# Fitting an antibody to a Neisseriaceae dioxygenase

A phenylalanine sits on a helix of this Neisseriaceae dioxygenase, an oily ring among acidic neighbors. That helix, the loop after it and a second helix near the start of the chain make up most of the site for our binder, an antibody Fv. Every structure and outcome here is a computed prediction, untested by experiment.

Target sequence: MMSDFTEITQFIQTASSAEVRETLDFLLNECTLDQTPNAETVRQWLQILQQRGGKFEKMTMLCTEFLQDTEQ

Starting design: VH: EVQLVQSGAEVKKPGASVKVSCKASGYTFTKYSIHWVRQAPGQGLEWIGGIIIKSGFIIYRRKFQGRVTMTADTSTSTVYMELSSLRSEDTAVYYCARYYKRGRLYWGQGTLVTVSS VL: DVQVTQSPSSLSASVGDRVTITCRSSQSNQYLFFLRTLSWYLHKPGKAPQLLIYEASKLESGVPDRFSGSGSGTDFTLTISSLQPEDFATYYCMQRYFIRLTFGQGTKVEIK

Modelled complex:
Amino acid sequence: MMSDFTEITQFIQTASSAEVRETLDFLLNECTLDQTPNAETVRQWLQILQQRGGKFEKMTMLCTEFLQDTEQ
Amino acid sequence: EVQLVQSGAEVKKPGASVKVSCKASGYTFTKYSIHWVRQAPGQGLEWIGGIIIKSGFIIYRRKFQGRVTMTADTSTSTVYMELSSLRSEDTAVYYCARYYKRGRLYWGQGTLVTVSS
Amino acid sequence: DVQVTQSPSSLSASVGDRVTITCRSSQSNQYLFFLRTLSWYLHKPGKAPQLLIYEASKLESGVPDRFSGSGSGTDFTLTISSLQPEDFATYYCMQRYFIRLTFGQGTKVEIK
């Protein structure tokens, strides 16, 4: 079954930092979706954002915090 | 039972500020966003902004950017909305609402703010 | 900001009439559709807005089945199959896109 989160993975490759922040804050901190991203997907997002550079540091922190909560 | 209890009615002069509170109960306060919506006399519902409680991330409607401040106090499960530089057009009933899955909003009772000329 | 436009702004109808209200969103972000949803609310003076329809077409619990919703993408419709005396109110569509909420300007349904 194909994940809707594949489209988000493509989106964050090129989206502005403001767009990425809104998207990830909603997906990782808002408890309104029936489906949440799994750890493998969030690790992929973390890698992409690290490669994009320091203006994405806040977004890498959101991913890291989500992964820490998931491993507990 | 989900409840959002807002502070009481306010009368303000033009140029002043108002701060409305919204105390939440009956659910895990940090799990859901809180939104502010107003309705002026004879007008429709107007979204002012929303806050993701867990992270403190806020989006304001552009019209209100610069005049509105939303804050949350997790120790009291309370959200605040402060609107500054009040004008007569800001006279309205102000609602807080908790967004819940699938487009559902749970509304507070509303707070009438009257800006007298 | 996204704009959501309802039509008509008002209408007059009799009990038993079929009423149709439309809602059009200016947002065309095809990329993240699952994060966008449309709801319909009923609002009477002195009361909080009441949810009727969520996810464009799903009936909220306790809402009579004379209410129905349809549509997708940018164009949505609320239908009241047989108007009742308690249905005279103002109706709003509301779009959610991520945290952002946008209400239509409302449709006032008045007794003829």

Binder residues carry H: for the heavy chain or L: for the light chain, and target residues have no prefix. Numbering is sequential along each chain. Each mutant is made from the best design so far, called the reference, and compared with it.

## 1. H:I52->T

The binder is altered by H:I52->T, and its predicted grip on the target loosens. In CDR-H2, the isoleucine lies against D25, F26 and N29. Threonine is also branched, but smaller and more polar, so it probably covers this patch less well. The mutant cannot be placed reliably on the target, and isoleucine stays.

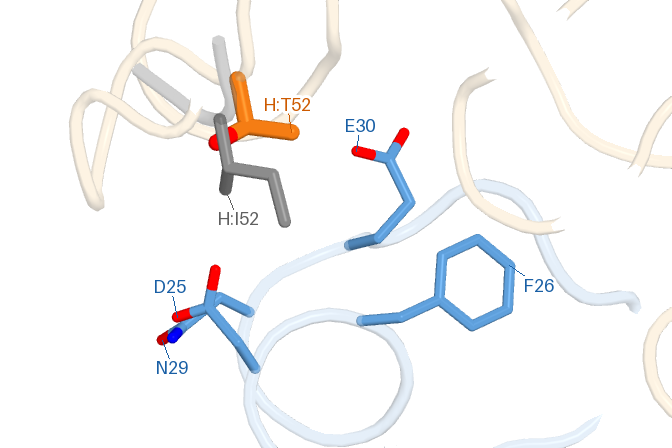
H:I52->T beside D25, F26, N29 and E30, with the old side chain gray, the new one orange and target residues blue. Here and below, any dashes link polar atoms that lie close in one sampled model; the text follows the consensus of the predictions, so the two can differ.

## 2. H:K54->Q and H:S55->H

With H:K54->Q and H:S55->H, modelled engagement with the target fades. In the reference, these CDR-H2 residues rest on N29 and hydrogen-bond to D25, respectively. The mutant's position is uncertain. Losing a positive charge near an acidic surface could hurt, as could crowding D25 with a ring, but the two effects cannot be separated.

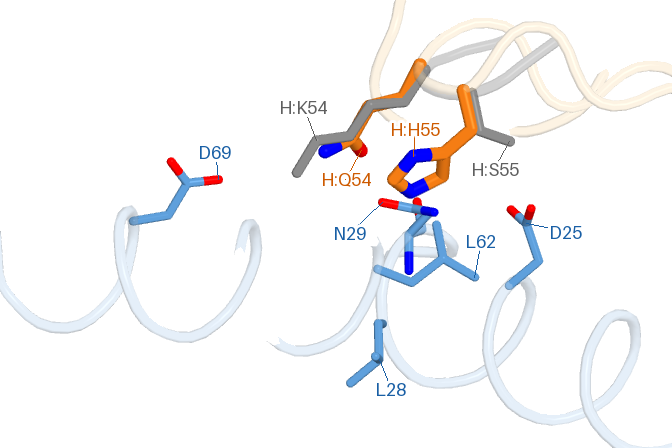
H:K54->Q and H:S55->H laid onto the reference pose, near D25, N29 and D69.

## 3. L:I99->P

Predicted binding by the L:I99->P mutant trails that of the reference. This CDR-L3 isoleucine only grazes E22 and F26, yet with proline no dependable binding geometry emerges. Proline restricts the backbone and removes its amide hydrogen, so it may distort the loop.

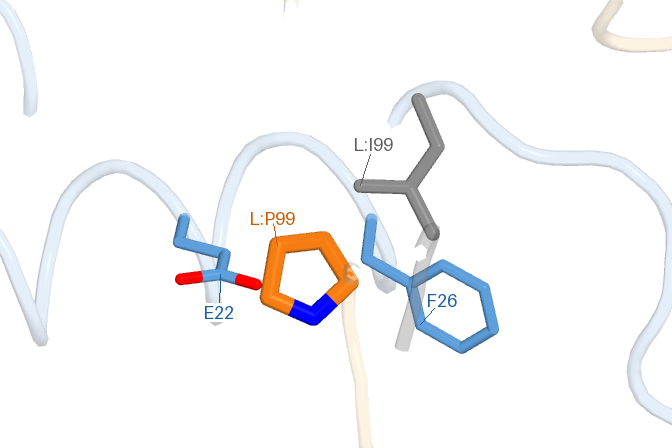
L:I99->P laid onto the reference pose, near E22 and F26.

## 4. L:I99->V

Once L:I99->V is introduced, the antibody is predicted to bind about as tightly as before. Valine brushes E22 and F26 just as isoleucine does. A slightly smaller side chain seems acceptable, which supports a backbone explanation for the proline result. The reference is unchanged.

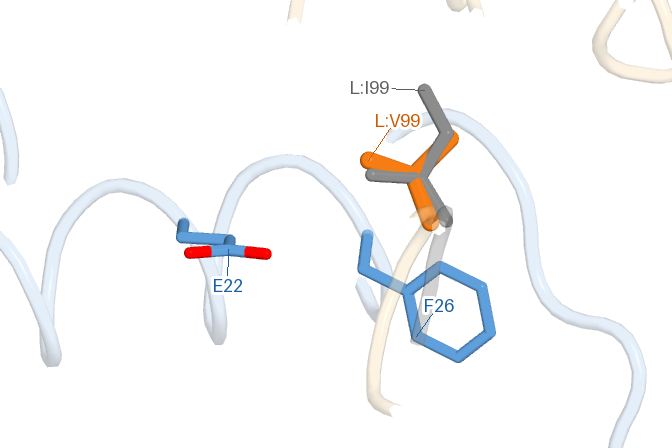
L:I99->V beside E22 and F26.

## 5. L:Y31->R

The mutation L:Y31->R tightens the binder's computed grip. The CDR-L1 tyrosine leans on F11, and arginine keeps that contact while adding a salt bridge to E19. Its long stem and charged tip plausibly suit a spot with both an aromatic ring and an acid. Elsewhere, L:R96 gains a salt bridge to E30. This mutant becomes the reference.

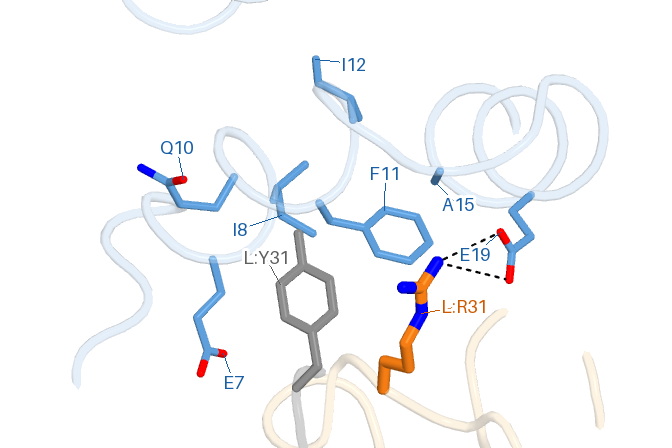
L:Y31->R among E7, I8, F11 and E19.

## 6. L:R31->G

The L:R31->G mutant's engagement is expected to fade. Glycine has no side chain to cover F11 or reach E19, and it makes only glancing contact with E7. Those losses, perhaps along with a floppier loop, appear to outweigh new packing between H:R102 and D34. Arginine stays.

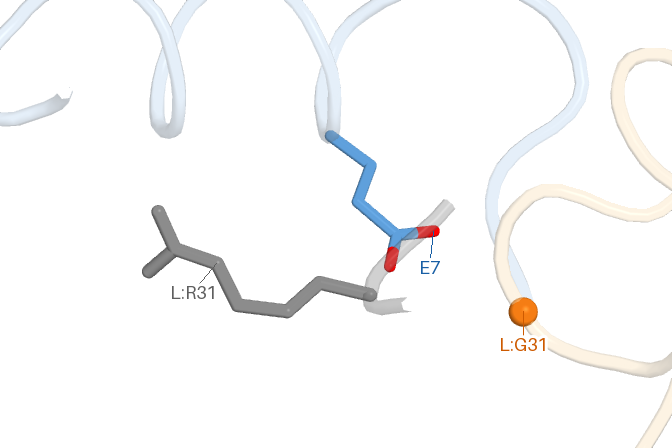
L:R31->G near E7, with the reference binder laid onto the new pose.

## 7. H:I52->S and H:F57->Y

With H:I52->S and H:F57->Y, computed binding falls behind the reference. Serine trades packing against D25 and N29 for a hydrogen bond to E30, while tyrosine keeps the phenylalanine's contacts with R21, E22 and D25. L:R96 also loses its salt bridge to E30 and its hydrogen bond to T32. The lost packing is a plausible cause, though this pair alone cannot assign blame.

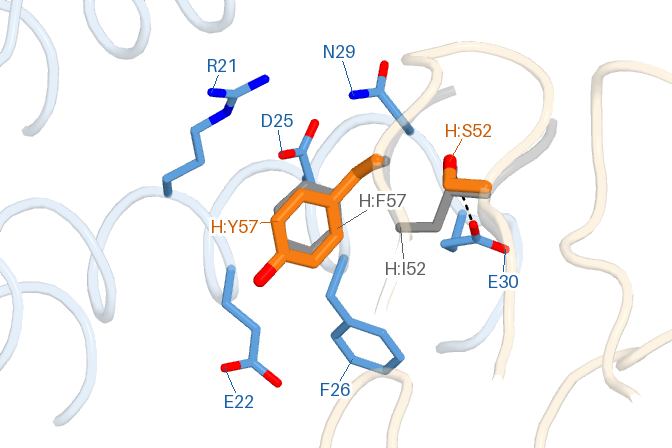
H:I52->S and H:F57->Y beside R21, E22, D25, N29 and E30.

## 8. H:I59->H

Once H:I59->H is introduced, the antibody becomes a weaker binder in the model. The CDR-H2 isoleucine sits against E22, whereas histidine finds no lasting contact, and the hydrogen bond from L:R96 to T32 disappears. Even glutamate has a nonpolar stem, which an aliphatic side chain may fit better than a polar ring does.

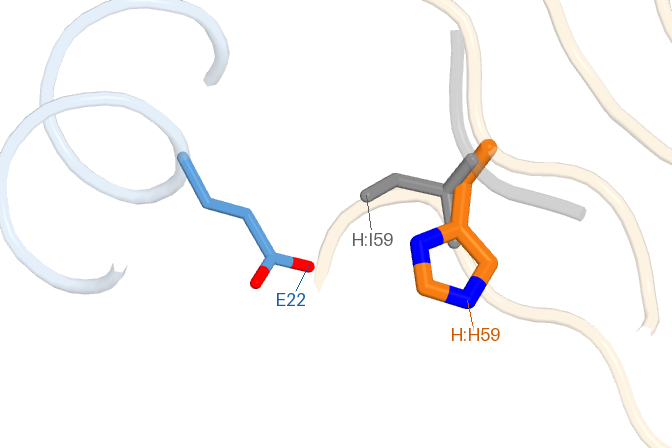
H:I59->H beside E22.

## 9. H:R102->G

The binder is altered by H:R102->G, which loosens its predicted hold. This CDR-H3 arginine forms a salt bridge with D34 in the target's loop, and glycine offers nothing in its place. The links from L:R96 to E30 and T32 also go, so the cost may extend beyond the missing charge pair.

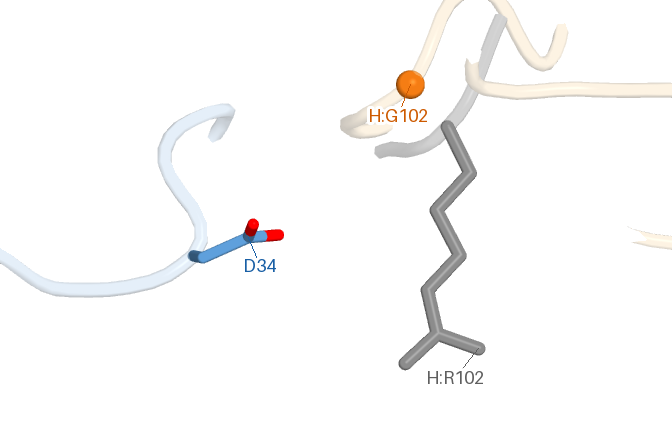
H:R102->G beside D34.

## 10. H:I52->K

The H:I52->K mutant's predicted engagement fades sharply. Isoleucine nestles against D25 and N29, while the lysine mutant has no trustworthy placement. A positive charge might look attractive near D25 and E30, but this position seems to need compact, nonpolar bulk.

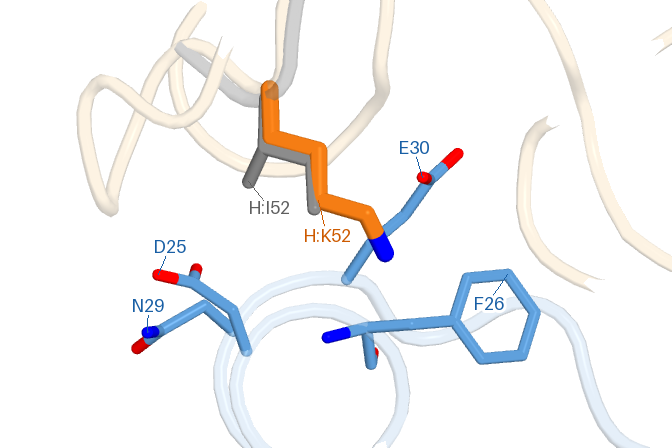
H:I52->K laid onto the reference pose, near D25, F26, N29 and E30.

## 11. H:S33->K

Modelled binding by the H:S33->K mutant trails the reference by a wide margin. This CDR-H1 serine holds E30 through backbone and side-chain hydrogen bonds. Such a close approach probably leaves little room for lysine, although the mutant complex is too uncertain to show what happens.

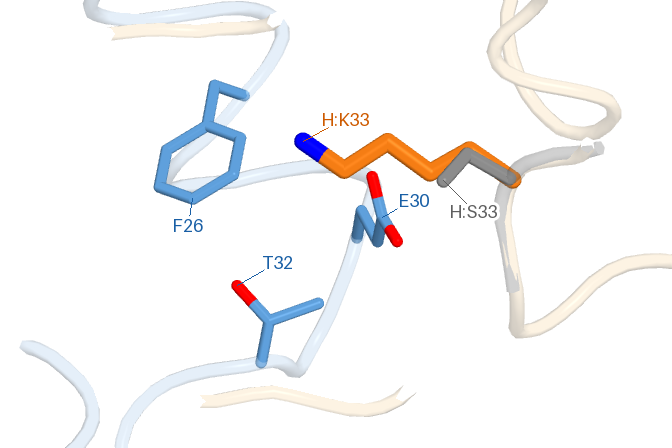
H:S33->K laid onto the reference pose, near F26, E30 and T32.

## 12. H:T30->L and H:I52->S

Once H:T30->L and H:I52->S are introduced, the antibody is expected to bind more weakly. H:T30, in CDR-H1, has no persistent target contact, while H:I52 meets D25 and N29. The mutant's arrangement is unresolved. Losing the isoleucine fits the earlier setbacks at that position, but the leucine may contribute too.

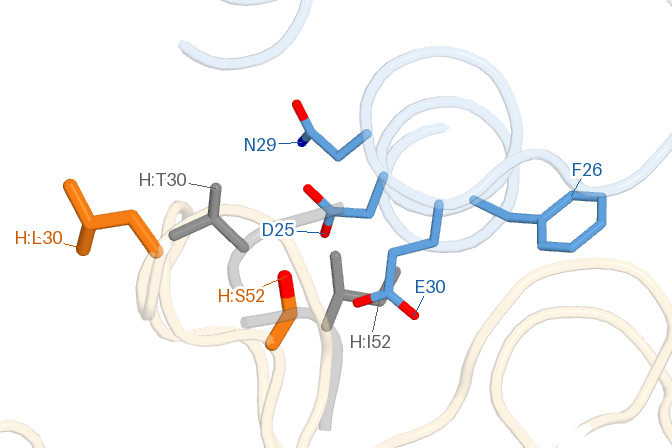
H:T30->L and H:I52->S with D25, F26, N29 and E30.

## 13. H:F57->Y

The binder is altered by H:F57->Y alone, and its predicted grip tightens. Both rings lie across R21, E22 and D25, and tyrosine's hydroxyl may better suit these charged surroundings. Elsewhere, L:E55 is no longer close to the like-charged D34, while L:R96 loses its F26 packing and E30 salt bridge, so the contacts give no clean explanation.

This mutant becomes the reference. It also points to H:I52->S as the harmful half of mutant 7.

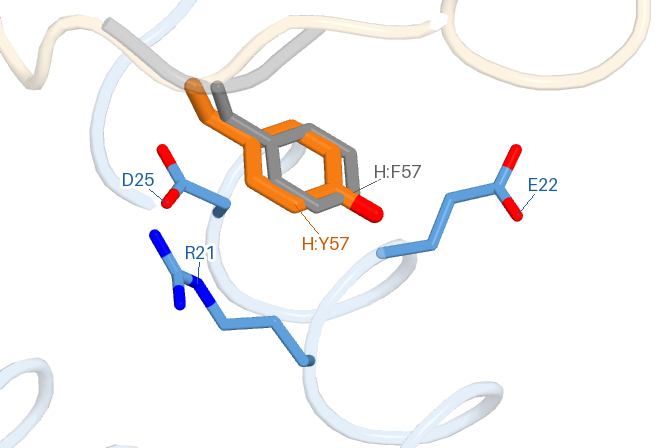
H:F57->Y against R21, E22 and D25.

## 14. L:R96->V

The L:R96->V mutant's computed engagement weakens. In the current reference, this CDR-L3 arginine merely skims F26, and valine makes no consistent contact. So small a difference hardly explains the result. Arginine may help through general attraction to the acidic site, or by supporting nearby loops.

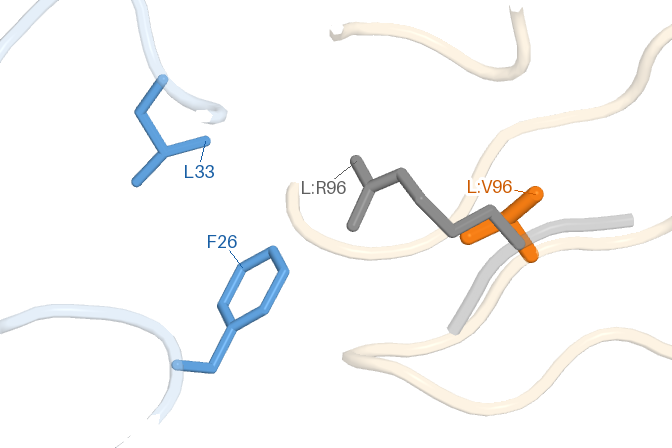
L:R96->V near F26 and L33.

## 15. L:F98->L

Predicted binding by the L:F98->L mutant far surpasses that of the reference. Both side chains reach from CDR-L3 to E22, T23 and F26, so the gain involves no new partner. Shape is a possible reason, since a smaller, branched leucine may settle against the helix more comfortably than a flat ring. The leucine is carried forward.

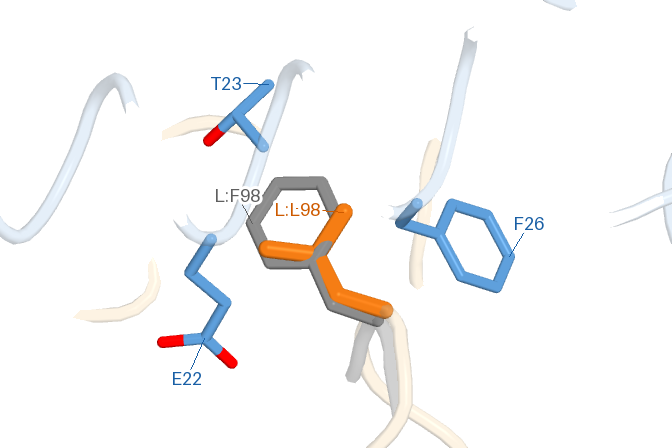
L:F98->L against E22, T23 and F26.

## 16. H:S33->K

Once H:S33->K is introduced into the updated reference, the antibody is predicted to be a far weaker binder. Lysine forms a salt bridge with E30, but serine's hydrogen bonds are gone. So are the backbone hydrogen bond between H:K31 and C31, the contact of H:K54 with N29, and that of H:Y99 with T32.

New contacts from L:R31 to T14 and L:I99 to F26 do not compensate. The long side chain seems to gain its charge pair by prying the heavy chain away from the target's loop.

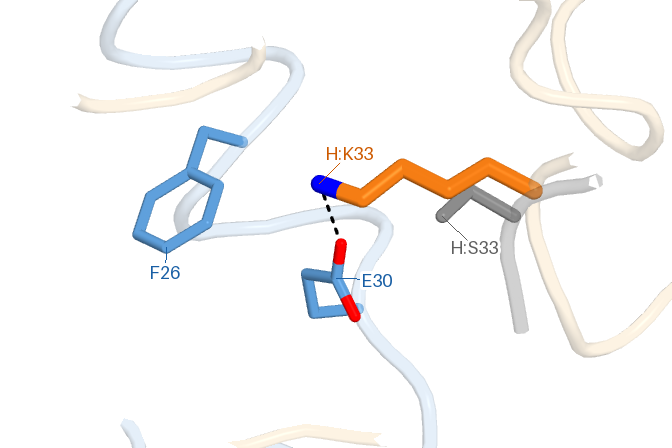
H:S33->K beside F26 and E30.

## 17. H:Y99->L and L:F33->S

The binder is altered by H:Y99->L and L:F33->S, and its modelled grip tightens. In CDR-H3, leucine rests on T32 as tyrosine does, while the CDR-L1 position has no stable target contact before or after. H:S33 and H:I52 gain packing against E30, and H:S55 against N29, as H:K101 lets go of T32.

The heavy chain may be seating more closely, but neither mutation can be credited alone. Both are kept.

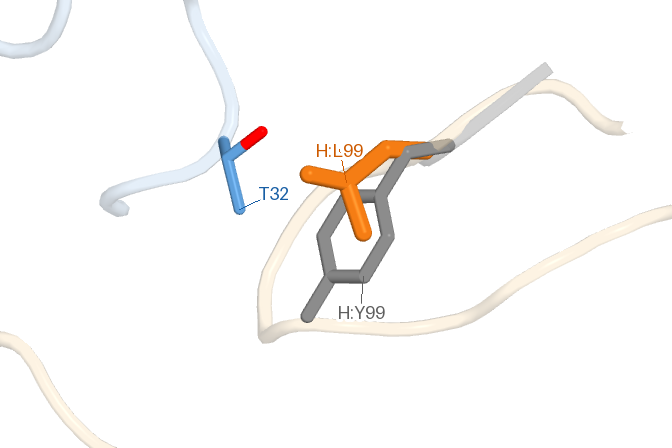
H:Y99->L beside T32.

## The resulting design

Mutant 17 is the best overall, with predicted binding far better than that of the starting design. It carries H:F57->Y, H:Y99->L, L:Y31->R, L:F33->S and L:F98->L.

Final sequence: VH: EVQLVQSGAEVKKPGASVKVSCKASGYTFTKYSIHWVRQAPGQGLEWIGGIIIKSGYIIYRRKFQGRVTMTADTSTSTVYMELSSLRSEDTAVYYCARLYKRGRLYWGQGTLVTVSS VL: DVQVTQSPSSLSASVGDRVTITCRSSQSNQRLSFLRTLSWYLHKPGKAPQLLIYEASKLESGVPDRFSGSGSGTDFTLTISSLQPEDFATYYCMQRYLIRLTFGQGTKVEIK

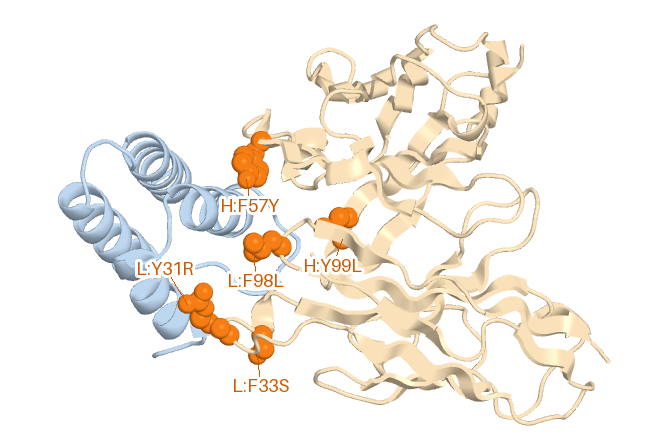
The whole final complex, with the target pale blue, the binder pale orange and side chains that differ from the start as orange spheres.

## What this target wants

Along the F26 helix, the predictions favor well-fitted packing: leucine at L:98, isoleucine at H:52 and H:59, and tyrosine at H:57. Polar contacts accompany them, with H:S55 hydrogen-bonding to D25 and L:R100 pairing with E22.

At the target's loop, they favor a close approach. A small serine at H:33 holds E30, while the backbones of H:K31 and H:R102 bond to those of C31 and T32.

Arginine is preferred at H:102, opposite D34, and at L:31 and L:96. The latter two end up against F11 and T32 without their earlier salt bridges, so their value may go beyond charge pairing.

The predictions argue against polar replacements at H:52, histidine at H:59, proline at L:99 and stripping away those arginines. Above all, they disfavor lysine at H:33 or H:52: acidic as this site is, positive charge appears to help only where the side chain also fits.